Designing a minibinder against a putative methylated DNA-protein cysteine methyltransferase

The site on this gammaproteobacterial protein, a putative methylated DNA-protein cysteine methyltransferase, posed a mixed chemical problem. Its helices and loops carried charged side chains, which need polar partners or water, alongside aromatic rings, which favor burial. An 84-residue helical binder had to accommodate both. All structures and binding changes here were computed, and none was measured in the lab.

Target sequence: MNDSQKIYQVLHSIPKGRLCSYGEVAKLAGLPGKARWVGKLLSQLPADSKLPWFRVINAQGKISFPPGSESHSRQLNHLIEEGSADHQGKILWRECRWC

Starting binder: SIMDELIELLKEIFKDQGGIDEDEAKDFVLSKYEAIKDMPESEWAESVRDYLAIILDDYSKVSKELINKFVDAQLEYAKEKAAQ

Folding the sequences together gives this model.
């Protein structure tokens, strides 16, 4: 299984309502230190991808996209819908961290 | 060249973010060009900023000036390639 497939397998495994960091996804895929590669692969996902890309956030427990950007709002809305962020937009990192 | 400038900007951007080698930097630039070339030009800058934001450990620690220089250079690279 190539490195991309390993990362996709981990991404697919993240349960609804749970969160991982890019570095944790890389580590679980057997690719410690490759958080940047995870970020690259997620940025390349097709628009109709069913992989739960939005469950991956940075190690500080925040959405990587700049606050106020469209991408930030789209990801945050997914997290609110799943209950990993509250209605005020606070990401419940400690409560929902899967790894 | 614009590619050389982009590589040097990425080395500076990633200096305190775990570093980046030239092959990885070049792959970053080429991959982002392939991703944006079929998008409306009005969306290019945000797409490039979003990509940087994903792959940096902490986007907020990189100077806005350096980010803007990279975004501008990447868009220039994309326009140059589109003209070929």
């Amino acid at each position: 299984m190539n490195d991309s497939q390993k990362i996709y397998q981990v991404l697919h495994s993240i349960p609804k309502g749970r969160l991982c960091s890019y570095g944790e996804v890389a580590k679980l895929a057997g690719l410690p230190g490759k958080a940047r590669w995870v970020g690259k692969l997620l940025s390349q996902l097709p628009a109709d991808s069913k992989l739960p890309w939005f469950r991956v956030i940075n190690a500080q427990g925040k959405i990587s996209f700049p606050p106020g950007s469209e991408s930030h709002s789209r990801q945050l809305n997914h997290l609110i819908e799943e209950g990993s962020a509250d209605h005020q937009g606070k990401i419940l990192w400690r409560e929902c961290r899967w790894c | 060249s614009i590619m050389d400038e982009l590589i040097e900007l990425l080395k500076e951007i990633f200096k305190d973010q775990g570093g980046i080698d030239e092959d990885e930097a070049k792959d970053f630039v080429l991959s982002k060009y392939e991703a944006i070339k079929d998008m409306p030009e009005s969306e290019w800058a945000e797409s490039v900023r979003d990509y940087l934001a994903i792959i940096l450990d902490d986007y907020s620690k990189v100077s806005k000036e350096l980010i803007n220089k990279f975004v501008d250079a990447q868009l220039e690279y994309a326009k140059e390639k589109a003209a070929q």

Mutations always refer to the binder. Each candidate was made from, and compared with, the best design up to that point, called the working design.

1. Following E46Y, the binder was predicted to bind less tightly. E46, in helix 3, had sat near the like charge of target E70. Tyrosine removed that apparent repulsion, but the variant could not be placed reliably, so the contacts left the loss unexplained.

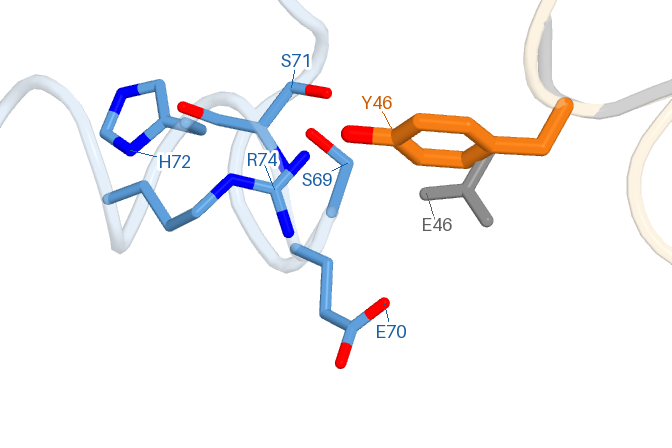
E46Y overlaid on the earlier pose near target E70, S71 and R74, with the old side chain gray, the new one orange and target residues blue. These views use one predicted model apiece and draw its polar contacts as dashes; the discussion ignores those that don't recur across predictions.

2. The binder was changed by S31D, D50S and I54E, and predicted binding suffered, with no dependable pose. S31 in helix 2 had grazed target K40 and Q44. In helix 3, D50 had hydrogen-bonded to target S71 and rested on F65, while I54 lay against target Y22, G39, S43 and F65. Burying a charge at 54 may have been costly, but the mutations were not separated.

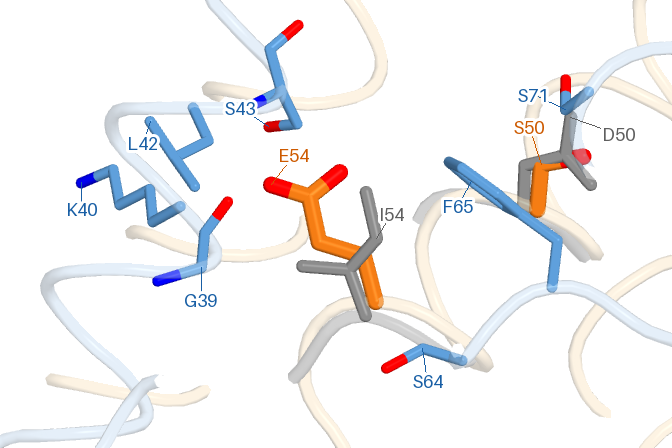
I54E and D50S overlaid on the earlier pose, with target G39, S43, F65 and S71.

3. Relative to the working design, D27E made the predicted interaction much stronger. This helix 2 residue traded a salt bridge with target K40 for packing against target W37. Binder E24 and F28 also engaged that ring, E24 with a hydrogen bond, while binder Y51 left target S43. The extra methylene probably helped helix 2 settle around the tryptophan. D27E was carried forward.

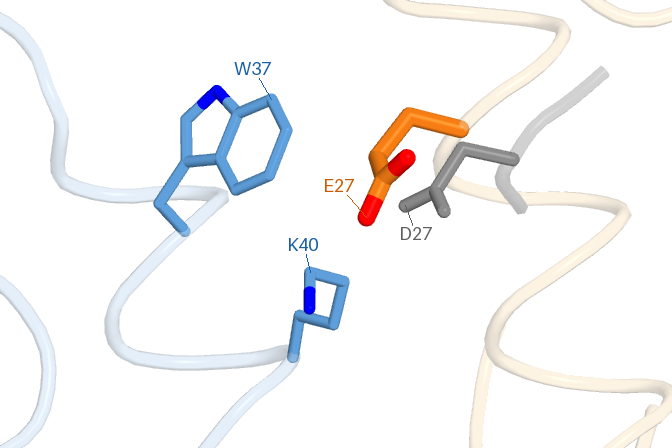
D27E beside target W37 and K40.

4. The E24N, F28H, D57Y variant lost much of its predicted affinity and had no reliable placement. E24 had salt-bridged target R36 besides holding W37, and F28 had lain against target R36, W37 and K40. Loop residue D57 had only brushed target N58 and Q60. Losing charge and nonpolar surface from helix 2 was a plausible cause, though no single mutation could be blamed.

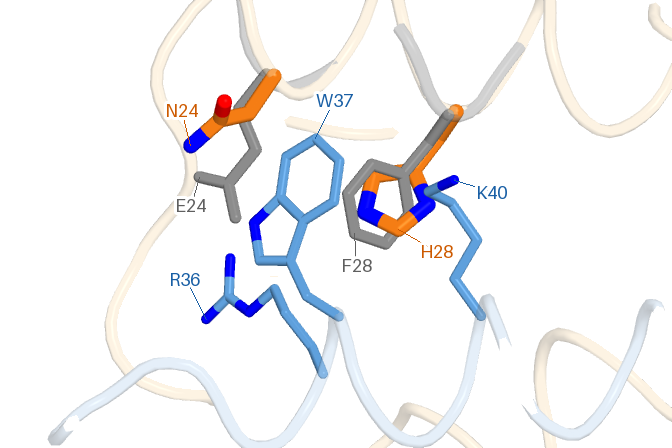
E24N and F28H overlaid on the earlier pose, with target R36, W37 and K40.

5. Y51F weakened predicted affinity. Either ring in helix 3 packed against target K40, but the lysine's other partners changed: binder E27 gained a salt bridge and binder S31 lost a hydrogen bond. That exchange did not clearly explain the decline, and the working design kept Y51.

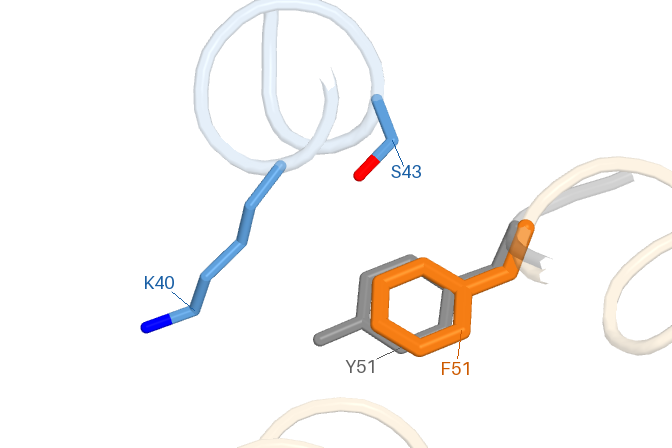
Y51F with target K40 and S43.

6. After E24W, predicted binding was sharply reduced, and the model found no convincing pose. Tryptophan could not replace the glutamate's salt bridge to target R36 or accept a hydrogen bond from target W37 in the same way.

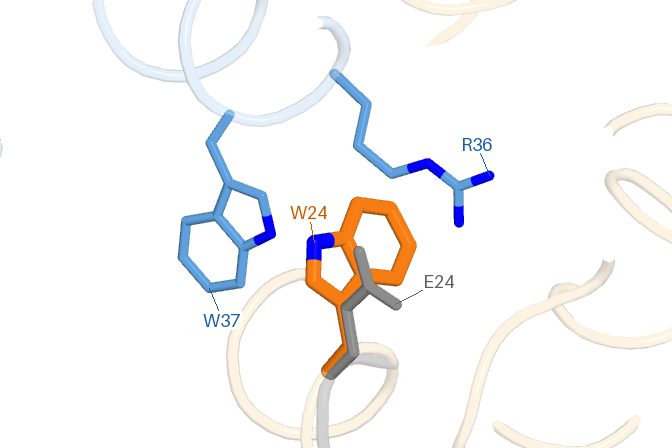
E24W overlaid on the earlier pose, with target R36 and W37.

7. With I55A, the binder was expected to bind far less tightly. I55 in helix 3 had leaned on target K40, and the alanine variant lacked a trustworthy pose. A methyl group probably left too little nonpolar surface against the lysine's hydrocarbon stem.

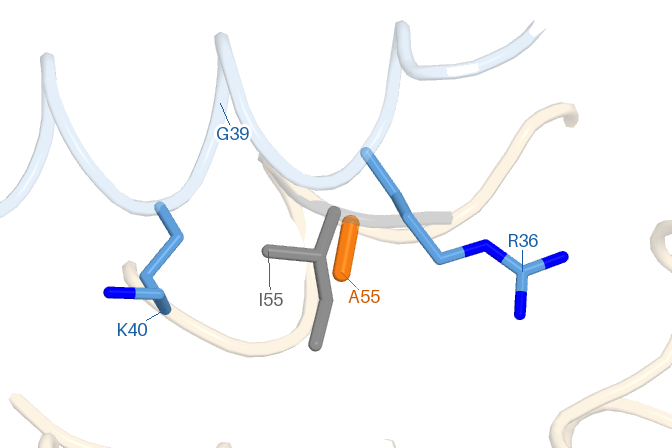
I55A overlaid on the earlier pose, with target R36, G39 and K40.

8. The next mutation was F28Q, and a large predicted impairment followed, leaving the pose uncertain. The phenyl ring had offered a broad face to target R36, W37 and K40, which a flexible polar amide presumably could not supply.

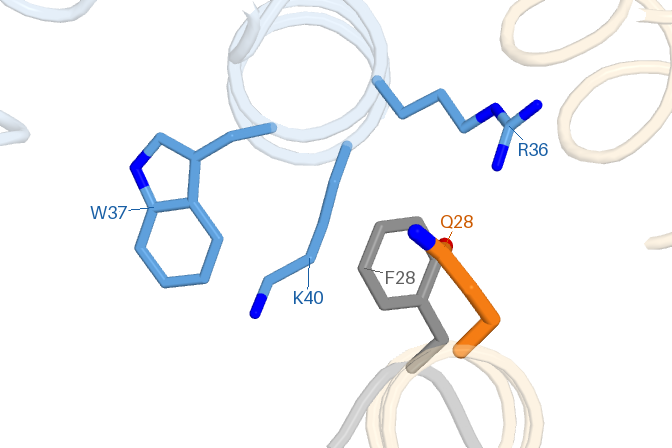
F28Q with target R36, W37 and K40.

9. Compared with the working design, E24D made the computed interaction much weaker, with no settled pose. Aspartate kept the charge but was a methylene shorter, suggesting that the carboxylate needed glutamate's reach to engage target R36 and W37.

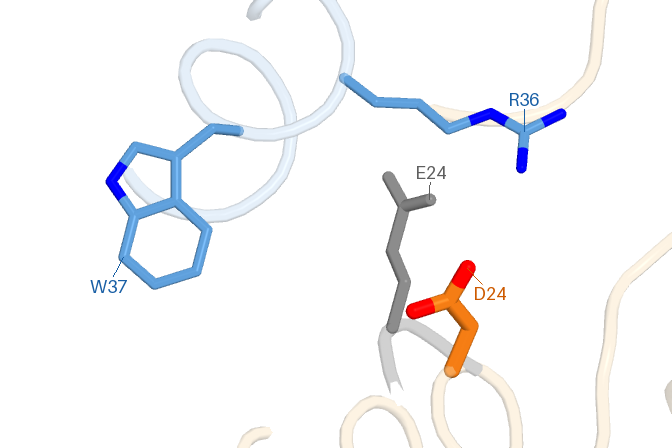
E24D with target R36 and W37.

10. The E24M variant lost a great deal of predicted affinity and could not be positioned with confidence. Methionine offered similar length without the carboxylate that had held target R36 and W37. Taken with E24D, this implied that both reach and charge mattered.

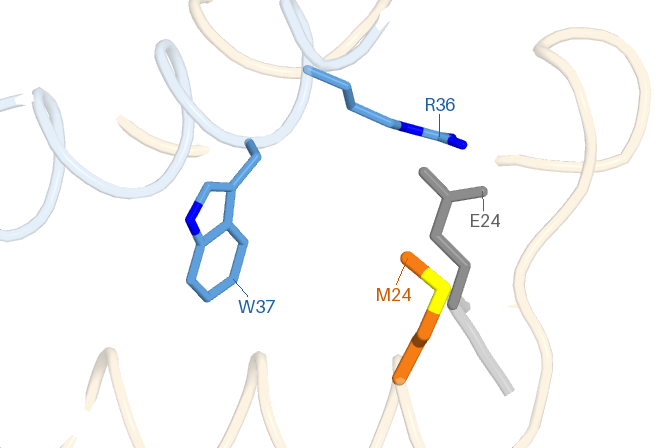
E24M with target R36 and W37.

11. A53L greatly weakened predicted affinity, and no clear binding arrangement emerged. The small helix 3 alanine had already been touching target F65, so leucine may simply have been too large for the gap.

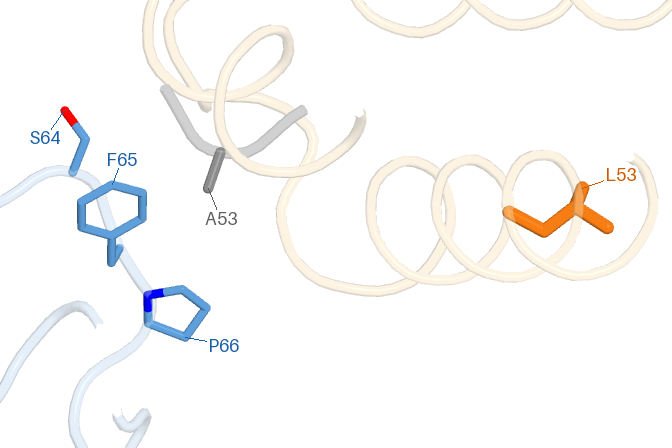
A53L overlaid on the earlier pose, with target S64, F65 and P66.

12. Binding after F14T was predicted to fall steeply, with the pose unresolved. F14 in helix 1 had packed against target R36. Aromatic rings suit arginine's flat, charged end, and threonine probably lost that support, perhaps along with some packing inside the binder.

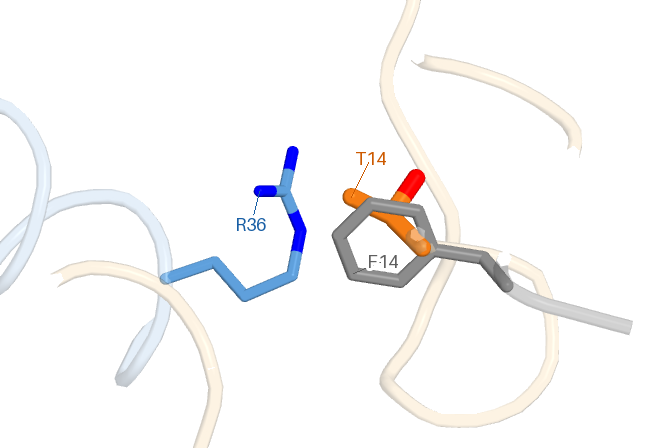
F14T with target R36.

13. Following D50L, Y51E and D57Y, the binder was expected to bind much less tightly and had no credible pose. Leucine could not keep D50's hydrogen bond to target S71, glutamate removed the ring against target K40, and tyrosine added bulk near target N58 and Q60. Their individual shares remained unknown.

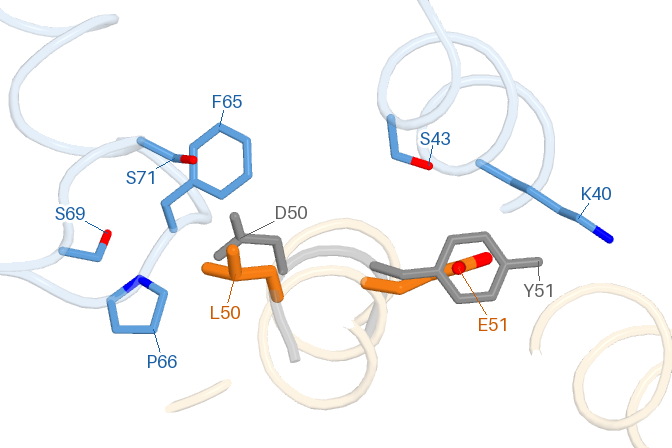
D50L and Y51E with target K40, S43, F65 and S71.

14. The binder was changed by F14I, I20V and D50N, with a large loss in predicted binding and no firm placement. F14 had supported target R36, which binder loop residue I20 only skimmed. Asparagine removed D50's charge beside target S71. Loss of the ring at 14 would fit the F14T result, but was not isolated here.

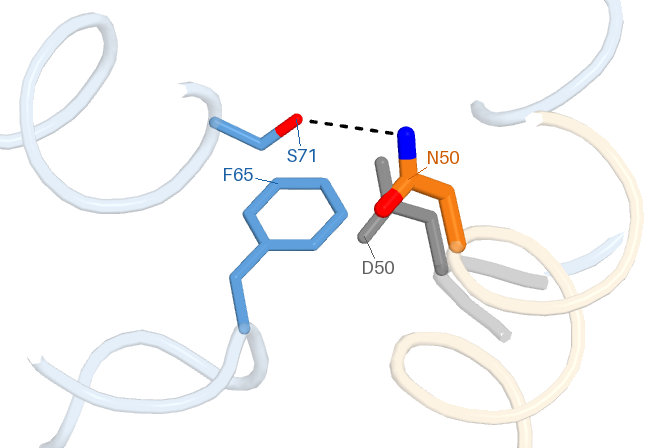
D50N with target F65 and S71.

15. Relative to the working design, A35V, Y51F and I54M together made the predicted interaction stronger. M54 kept target G39 and F65, gave up Y22 and reached L42 and S43, perhaps because an unbranched chain followed the surface better. V35 in helix 2 came into light contact with target Q44. F51 stayed on target K40, which lost its hydrogen bond to binder S31. Since Y51F alone had been unfavorable, the gain presumably involved one or both of its companions. All three were carried forward.

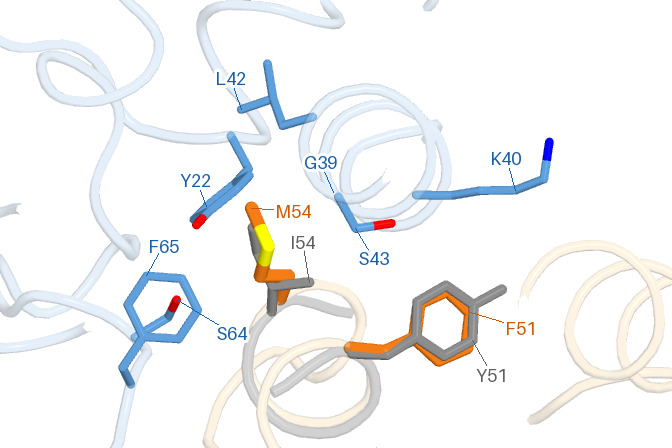
I54M and Y51F with target Y22, G39, K40, L42, S43 and F65.

16. The I2L variant kept about the same predicted affinity. Neither side chain at this helix 1 position made steady contact with the target, and the working design retained I2.

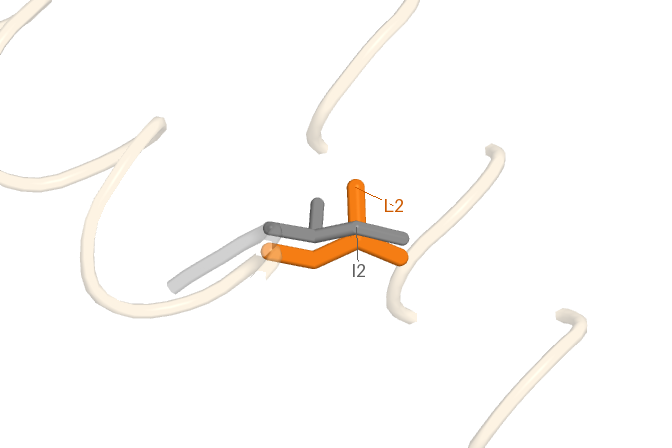
I2L, with no target residue close enough to be drawn.

17. K32R improved predicted affinity. The helix 2 lysine had had no lasting target contact, whereas arginine hydrogen-bonded to both the backbone and side chain of target S43. Binder S31 also packed against target K40. Arginine's longer reach and spread of hydrogen-bond donors probably made the difference, and K32R joined the working design.

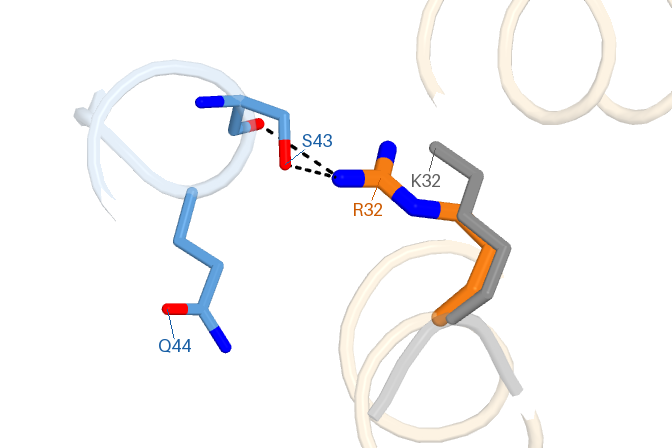
K32R with target S43 and Q44.

18. After E24D, F28I and E46F, computed binding was heavily reduced, and the pose was indeterminate. The mutations shortened the acid facing target R36 and W37, removed the neighboring binder ring and put an aromatic near target E70. E24D had been very damaging alone in an earlier design, so little could be inferred about the others.

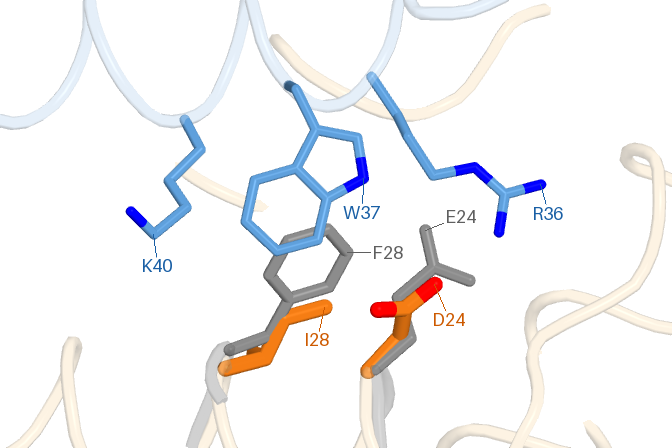
F28I and E24D overlaid on the earlier pose, with target R36, W37 and K40.

19. With F28W, the binder was predicted to bind less tightly. The larger ring still contacted target R36, W37 and K40, and binder I55 gained contact with target G39. However, binder E24 lost its hydrogen bond and packing with target W37, and binder E27 no longer packed on target K40. The indole apparently crowded its neighbors, so F28 stayed.

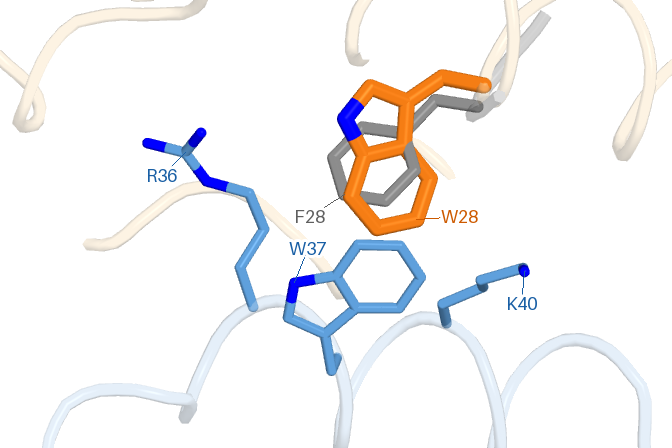
F28W with target R36, W37 and K40.

The best design overall was candidate 17, carrying D27E, K32R, A35V, Y51F and I54M. Its modelled interface was confident, and it was predicted to bind far better than the starting binder.

Final binder: SIMDELIELLKEIFKDQGGIDEDEAKEFVLSRYEVIKDMPESEWAESVRDFLAMILDDYSKVSKELINKFVDAQLEYAKEKAAQ

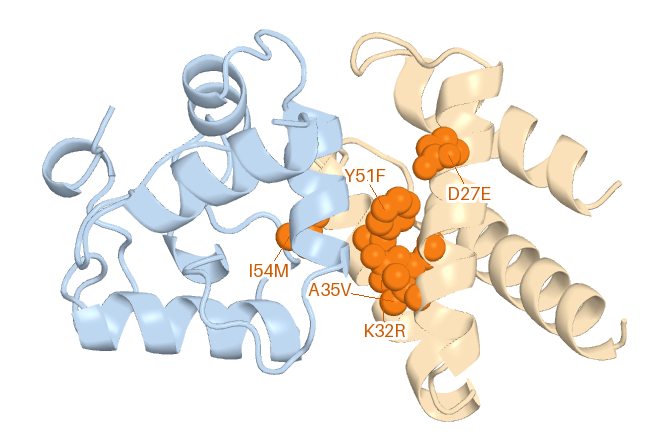
The final complex, with the target pale blue, the binder pale orange and side chains that differ from the start as orange spheres.

The predictions favored a close fit around target R36, W37 and K40. On the binder, that meant glutamate at 24 for charge and reach, glutamate at 27, phenylalanine at 14 and 28, and a substantial nonpolar side chain such as isoleucine at 55. The backbone of binder Q17 and G19 also hydrogen-bonded to target R36, and arginine at 32 extended the interface to target S43.

Around target F65, the favored binder had a small alanine at 53 and a hydrophobic residue at 54, although methionine there and phenylalanine at 51 were supported only in combination with V35. Binder D50 on target S71 and Y59 on target P66 completed that side, but neither was tested alone.

The predictions argued against shortening or neutralizing binder E24, shrinking 14 or 55, enlarging 53, and making 28 polar or bulkier. They also gave no support to replacing binder E46 with an aromatic, despite its like charge near target E70.